# Reading a nanobody interface with RelE, replacement by replacement

RelE is the toxin of a bacterial toxin-antitoxin system, or addiction module. The site considered here centred on a helix with a charged end and a more hydrophobic end, flanked by a second helix and by nearby strands and loops. All structures and changes in binding were computed, not measured.

Target sequence: MEQKRKLLYWEGSSKKDFKKFPIDVQKDMGVALFVVQLGRTPDSAKPWKGLGSGVYELVEDHRGDTFRAVYTVKVGDAVHVLHAFQKKSKSGIATPQPGVELIEKWLKAVLARHGASGRK

Starting nanobody (VHH): EVQVVESGGGLVQPGGSLRLSCAASGFSEEPRTFTLAWYRQAPGNQHERVAIIYSTGKTNYPDSVKGRFTISRDNAKNTGYLQMNSLKSEDTAVYYCARLDYDVDTVEPSLYWGQGTQVTVSS

The predicted pose of the binder on its target:
């Protein structure tokens, strides 16, 4: 019996950046992304505010550092990883503005590609 | 050949306890850490995850079993466990162990299920 799952796409340098994470973090985030591909919300996911519904961040704390991967399920039968980054464990530090702009850039690109694909 | 085998099921009265085991074998290399989950299915229902332990050691449980079920694993023995306390009639189901391996190089998941072990809670 085949199990249907969404395709997973990596935008920009997100895959390259993700592969820099510690191996156990990659494994746990990989499991979480697989859960998303099956149409469910993983335990480590939190909504990403300000970009509407369907945008989430995976948060993984490991050895005093925080690792994040922002993804969207807004577009078709696919999961798009928009940005992956490490954040030091310092209180009060928000996502740097260039990281926020990158997430917005790739979300717009994904939506534009889906709109063009959907008309075919 | 990868194999996952559950054991420890049986008949128990409400309020009783059972401990399930999940032994995995046949991997081409010895995993040092792994993600393991327990699912259950009663007749007419979909699979429900009742516990998960991640490669980092973090755990999660749904509200229906939180505080009553505890997942653990022994990485050296490639074995996982589910301690089930304060069992209720609604816990009656076939319990499946699922092992999830994620290949970080190819970003490809592999999911292995066992055959299941019956748990029956009946007064």
């Amino acid at each position: 019996m085949e199990q249907k799952r969404k395709l997973l796409y990596w935008e920009g340098s997100s895959k390259k950046d993700f592969k820099k994470f510690p191996i156990d973090v990659q494994k746990d985030m990989g499991v979480a992304l697989f859960v998303v591909q099956l149409g469910r919300t993983p335990d480590s996911a939190k909504p990403w505010k300000g970009l509407g519904s369907g945008v989430y961040e995976l948060v993984e704390d490991h050895r005093g550092d925080t690792f994040r991967a922002v993804y969207t399920v807004k577009v078709g039968d696919a999961v798009h990883v928009l940005h992956a980054f490490q954040k030091k464990s310092k209180s009060g530090i928000a996502t740097p503005q260039p990281g926020v702009e990158l997430i917005e850039k790739w979300l717009k690109a994904v939506l534009a590609r889906h709109g063009a694909s959907g008309r075919k | 050949e990868v194999q996952v085998v559950e054991s420890g099921g049986g008949l128990v009265q409400p309020g009783g306890s059972l401990r399930l085991s999940c032994a995995a074998s046949g991997f081409s290399e010895e995993p040092r850490t792994f993600t393991l989950a327990w699912y259950r299915q009663a007749p007419g229902n979909q699979h429900e995850r009742v516990a998960i332990i991640y490669s980092t050691g973090k755990t999660n449980y749904p509200d229906s079993v939180k505080g009553r079920f505890t997942i653990s694993r022994d990485n050296a023995k490639n074995t996982g466990y589910l301690q089930m306390n304060s069992l209720k009639s609604e816990d009656t189901a076939v319990y499946y162990c699922a092992r999830l391996d994620y290949d970080v190089d190819t970003v490809e998941p592999s999911l292995y299920w066992g055959q299941g072990t019956q748990v029956t809670v009946s007064s």

Numbering is sequential along each chain and follows no antibody scheme. Initially, the binder's CDR2 faced the acidic target residues D24, D28, D43 and E60, and its framework residue R49 formed a salt bridge with that D43. CDR1 touched the central helix, while CDR3 covered target G30, V31 and F34 and reached R5 and K19. Each design was made from the parent sequence, meaning the best one up to that point, and every replacement was in the binder.

## CDR2, CDR3 and the charged patches

The first design was K58R+D105F. Binder K58 had formed a salt bridge with target E60, and binder D105 another with target K19. With both replacements, the modelled complex seemed about as tightly bound as before, so the parent sequence stayed. The arginine bridged target D43 and E60, the phenylalanine only grazed K19, and binder T56 lost its hydrogen bond to E60. Gains and losses may have cancelled.

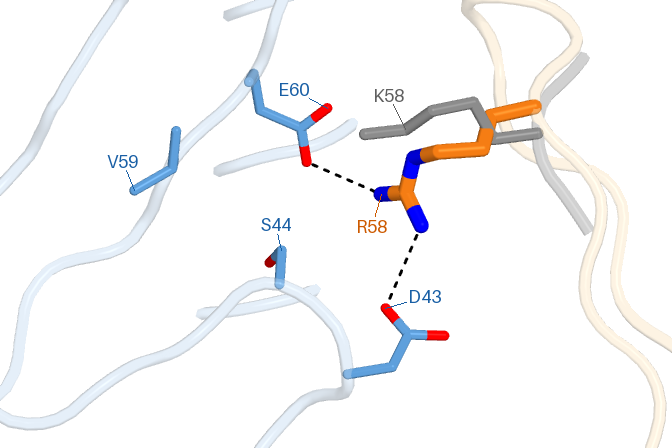
K58R near target D43, S44 and E60, with the old side chain gray, the new one orange and target residues blue, as in all the close-ups. These views use one predicted model apiece and draw its polar contacts as dashes; the description keeps to bonds found in a majority of the models.

Next came T56K+V104D. Binder T56 had rested against target D24 and D28 and hydrogen-bonded to D28 and E60, while binder V104 touched target Q26. Applied to this binder, the pair was predicted to be detrimental to binding. No reliable pose emerged. Lysine might seem suited to an acidic patch, but it probably could not reproduce threonine's short-range hydrogen bonds. The new aspartate could equally have been responsible.

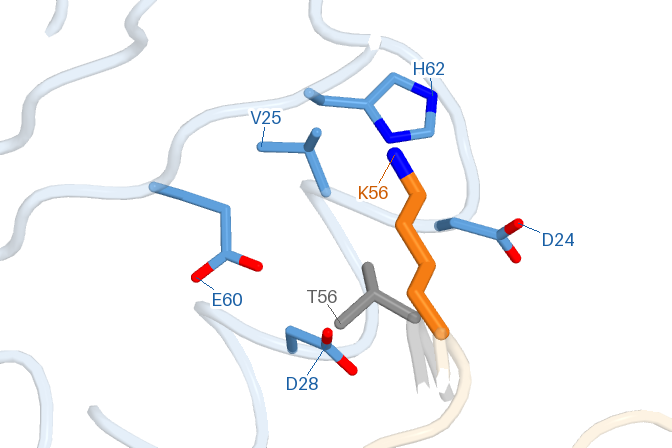
T56K laid onto the parent's pose, near target D24, D28, E60 and H62.

Y54D+L111F replaced a tyrosine that lay against target D28 and hydrogen-bonded to D43, plus a leucine with no steady target contact. With this pair, affinity was expected to decrease. The binding geometry was uncertain, but a carboxylate between two target aspartates would plausibly be repelled. The effect of L111F could not be separated out.

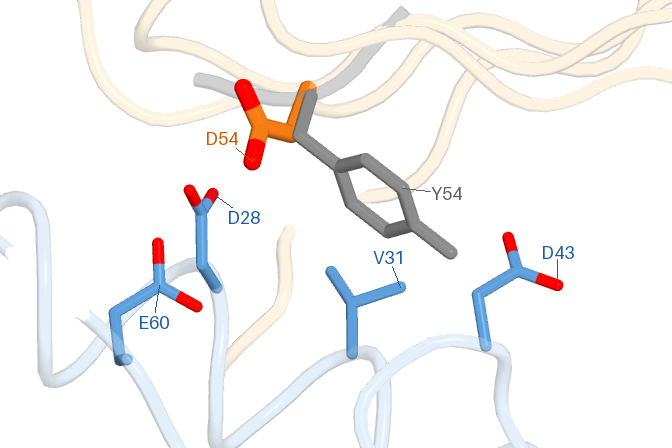
Y54D laid onto the parent's pose, among target D28, V31, D43 and E60.

## Around target V31 and F34

T35S removed a methyl group from the CDR1 threonine that touched target V31. Basically, it pushed predicted binding downward. The binder could not be placed with confidence, but this lone replacement suggested that the methyl mattered, either as a nonpolar contact or as support for neighbouring binder residues.

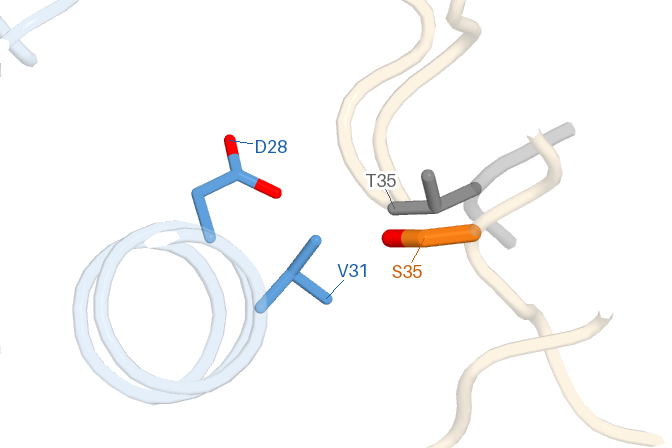
T35S beside target D28 and V31.

P109W changed the CDR3 proline that sat against target R5 and F34. With tryptophan there, the computed complex seemed roughly as tightly bound, and the parent sequence was retained. The pose shifted, with binder W109 contacting target G30 and making a backbone hydrogen bond to R5. Binder T33 and Y102 gained contacts on the helix, while Y54 and T56 lost hydrogen bonds. Accommodating the large ring apparently cost about as much as it offered.

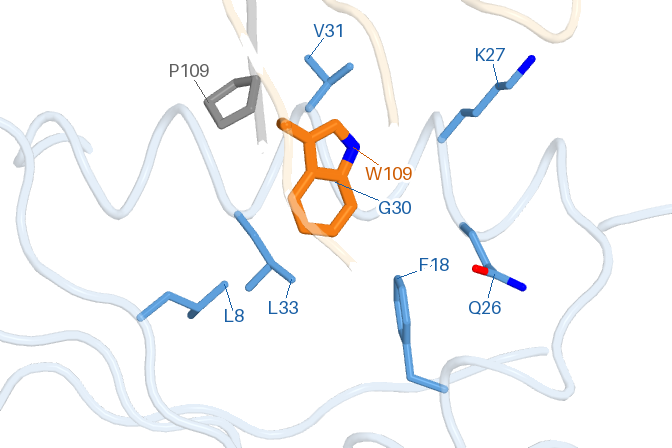
P109W among target L8, F18, Q26, K27, G30 and V31.

## CDR2 and the CDR3 residues along the helix

N60Q added one methylene to the binder asparagine that touched target D43. This replacement was predicted to be detrimental to binding. It gave no dependable structure, so contacts could not explain why such a conservative change hurt.

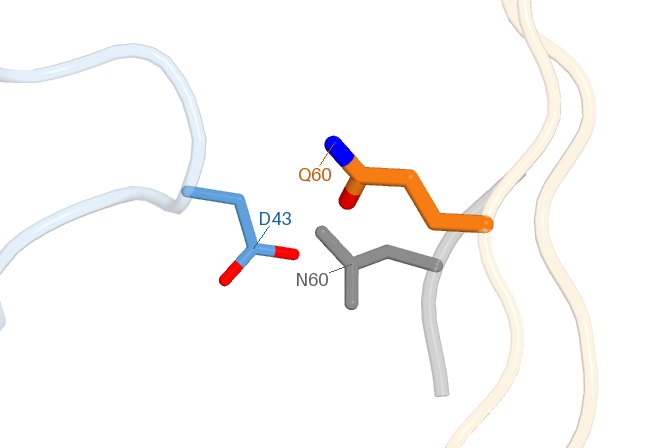
N60Q next to target D43.

S55K replaced a serine that leaned on target K27 and made a backbone hydrogen bond to D28. With lysine in its place, the prediction was that affinity would decrease. The pose was unresolved, though a long, positive side chain may have been crowded there or repelled by target K27.

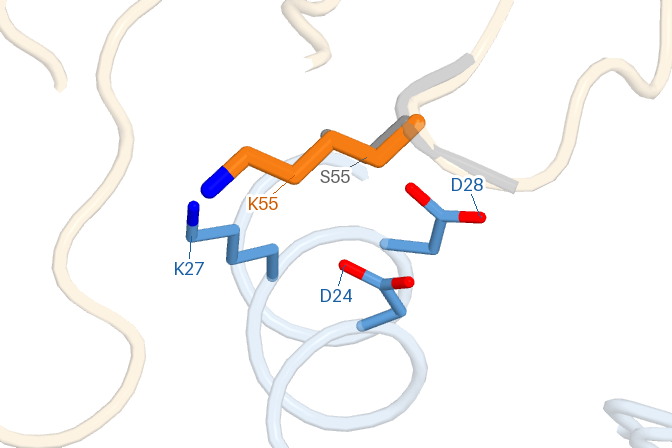
S55K laid onto the parent's pose, beside target D24, K27 and D28.

S55G+V104I changed the same serine along with the binder valine that touched target Q26. Together they pushed computed binding downward and left no trustworthy pose. Glycine may have loosened the CDR2 turn and given up contact with target K27, but the bulkier isoleucine could also have contributed.

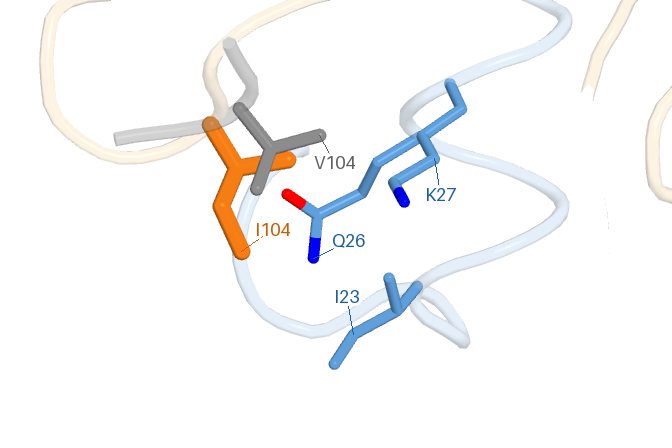
V104I near target I23, Q26 and K27.

T56N+L100I altered the threonine bonded to target D28 and E60 and the leucine covering target V31 and F34. With these replacements, the modelled complex seemed more loosely bound. Its contacts could not be read reliably. Both changes preserved general chemistry while moving a branch point, which hinted that shape mattered at one position or both.

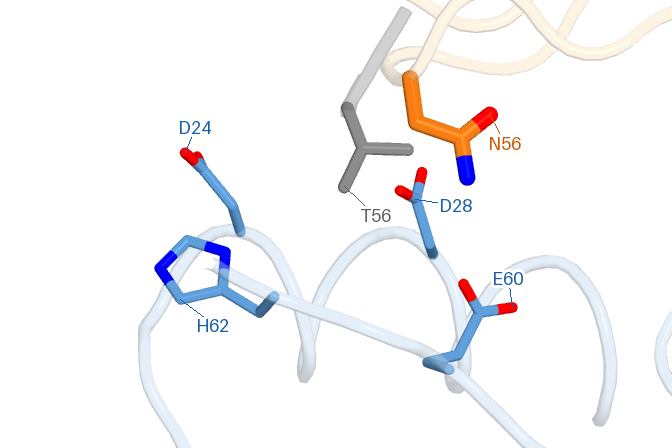
T56N among target D24, D28, E60 and H62.

## CDR3 and the loops beside it

In T35Y+D105Q, the old threonine had touched target V31 and the old aspartate had paired with target K19. Applied to the parent sequence, the combination was predicted to harm binding. No clear arrangement emerged. Tyrosine may have been awkwardly large beside the helix, and neutral glutamine could not keep a salt bridge, but neither effect was isolated.

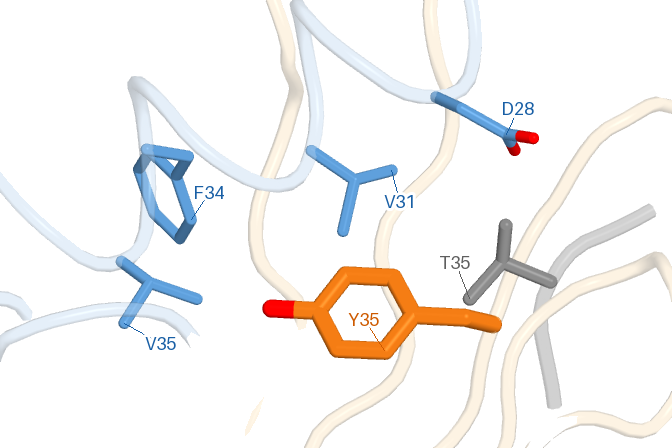
T35Y facing target D28, V31, F34 and V35.

Y102T+E108W replaced the tyrosine lying over target G30 and the glutamate paired with target R5. In this case, affinity was expected to fall. Although the pose was uncertain, glycine leaves a flat opening on a helix that a ring can cover, and threonine would probably cover it less well. Losing the salt bridge was another possible cause.

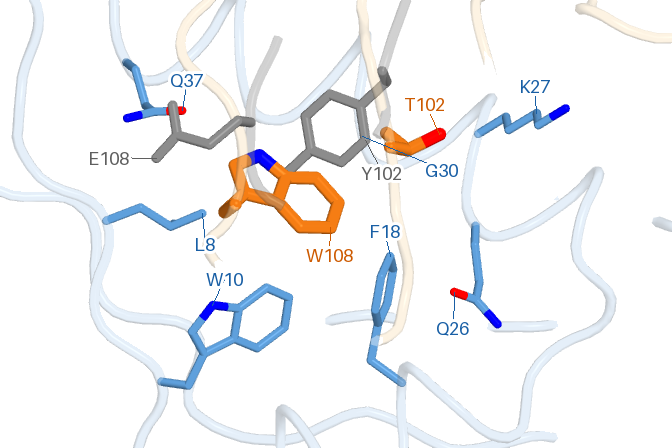
E108W and Y102T, with target L8, W10, F18, Q26, G30 and Q37.

S55P+Y102F changed the serine beside target K27 and D28 and removed the hydroxyl from the ring over target G30. The net predicted push on binding was downward, with no well-defined pose. Proline lacks a backbone NH and may have disturbed the CDR2 turn, although the missing hydroxyl could also have mattered.

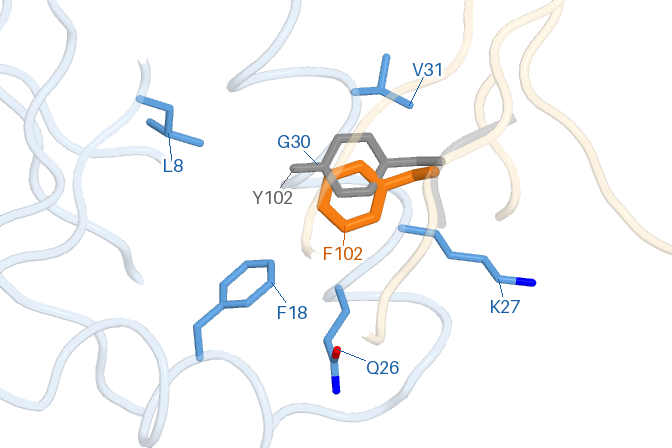
Y102F near target F18, Q26, K27, G30 and V31.

P109V returned to the proline against target R5 and F34. With valine, the modelled complex seemed far more tightly bound, and this design became the parent sequence. Binder V109 nestled against target G30, V31 and F34, while binder Y102 gained contacts with target F18 and Q26, including a hydrogen bond to the latter. The gain came despite hydrogen bonds lost from binder T33 and T56. A compact, branched side chain probably fitted this hydrophobic patch better than rigid proline or bulky tryptophan.

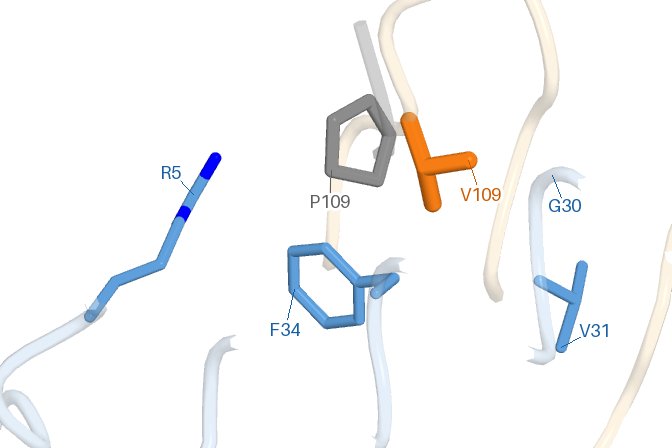
P109V with target R5, G30, V31 and F34.

S55V+V107M followed. In the new parent, binder S55 touched target K27 and hydrogen-bonded to D28, and binder V107 sat among target W10, K15, F18 and K19. The pair was predicted to be beneficial for binding and was carried forward. Binder V55 contacted target D24 and K27 and made a backbone hydrogen bond to D28, while M107 kept valine's neighbours. Binder T56 and V104 gained backbone hydrogen bonds, though Y102 and V109 lost some contacts. Valine may have steadied CDR2, or flexible methionine may have better filled the space between aromatic rings and lysine stems.

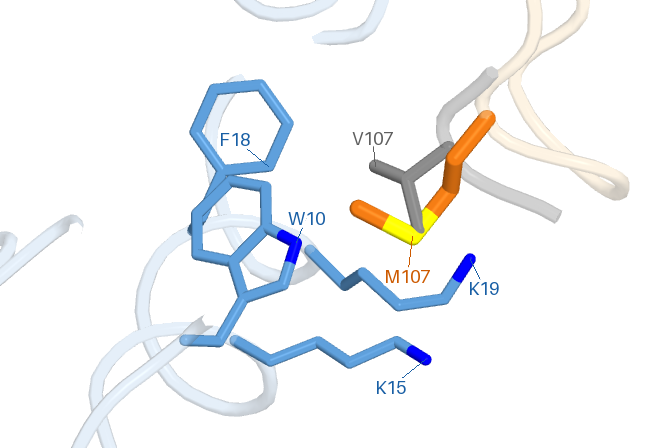
V107M among target W10, K15, F18 and K19.

## The central helix and target D43

Y102D replaced the binder ring that now spanned target Q26, K27 and G30. With aspartate there, affinity was expected to decrease sharply. No credible pose remained. This single replacement suggested that the site needed broad, largely nonpolar coverage, which a short carboxylate that is costly to strip of water could not supply.

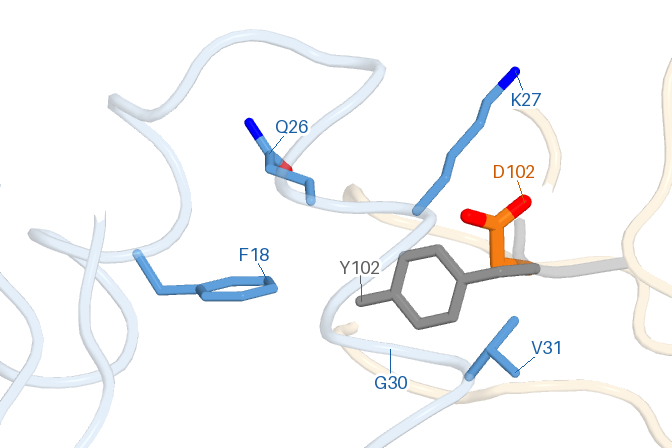
Y102D near target F18, Q26, K27, G30 and V31.

N60Y+V109T changed the asparagine touching target D43 and the valine now resting on target F34. Basically, the pair pushed predicted binding upward, giving a new parent sequence. Both new residues kept those partners. Binder K58 gained a hydrogen bond to the backbone of target D61, and binder Y54 traded target D43 for V31. Threonine preserved valine's branched shape, and tyrosine may have offered a broader surface than asparagine or glutamine, but neither could be credited alone.

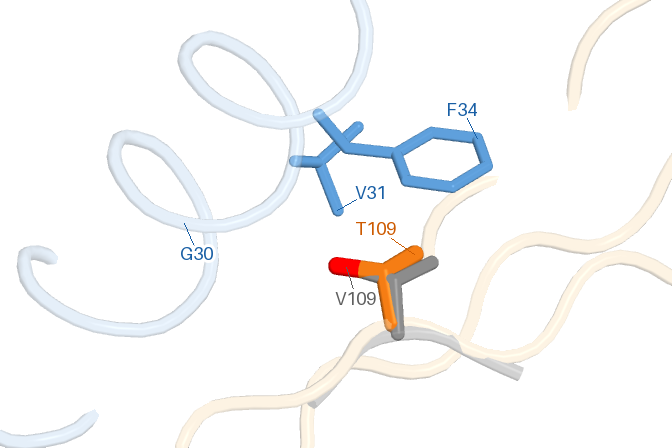
V109T beside target G30, V31 and F34.

T35Y+Y102T exchanged residue types between the threonine on target V31 and the tyrosine across target Q26, K27 and G30. With this swap, the computed complex seemed more loosely bound. Binder Y35 still touched V31, while binder T102 hydrogen-bonded to that valine's backbone and kept K27 and G30 but lost Q26. Binder Y54, T56 and Y60 also lost contacts, despite gains elsewhere such as a salt bridge from D105 to target K19. Moving the ring may have uncovered part of the helix and nudged CDR2 aside.

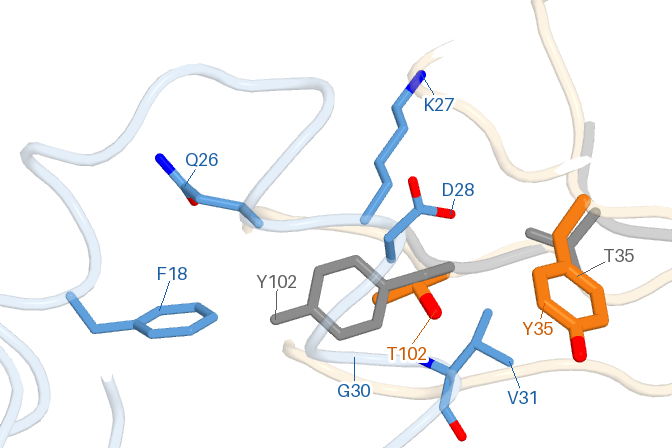
Y102T and T35Y, with target Q26, K27, D28, G30 and V31.

## The whole interface

The best-ranked design carried S55V+N60Y+V107M+P109T relative to the start. It was predicted to bind far better, and its interface was modelled with confidence.

Final sequence: EVQVVESGGGLVQPGGSLRLSCAASGFSEEPRTFTLAWYRQAPGNQHERVAIIYVTGKTYYPDSVKGRFTISRDNAKNTGYLQMNSLKSEDTAVYYCARLDYDVDTMETSLYWGQGTQVTVSS

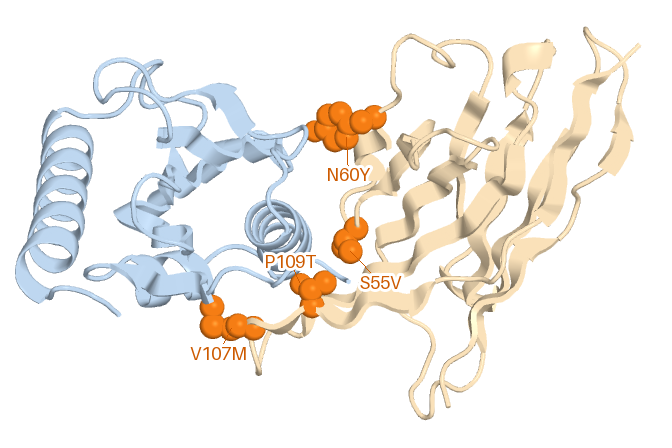
The final complex, with the target pale blue, the binder pale orange and side chains that differ from the start as orange spheres.

The predictions favoured close coverage of RelE's central helix. The clearest preferences were a compact, branched valine or threonine at binder position 109, against target F34, and tyrosine at binder position 102, across target Q26, K27 and G30. Binder T35 and L100 completed the cover over target V31. Methionine at binder position 107, beside target W10 and F18, was favoured together with valine at 55, and tyrosine at 60 together with threonine at 109.

On the acidic side, the favoured design kept binder Y54 against target D28, T56 hydrogen-bonded to that same aspartate, and the positive R49 and K58 paired with target D43 and E60, although R49 was never varied. Single replacements argued against aspartate at binder position 102, lysine at 55, serine at 35 and glutamine at 60. Paired ones cast less certain doubt on aspartate at 54, lysine or asparagine at 56, glycine or proline at 55, tyrosine at 35 and threonine at 102. Overall, the predictions favoured well-fitting, uncharged side chains along the helix over added charge.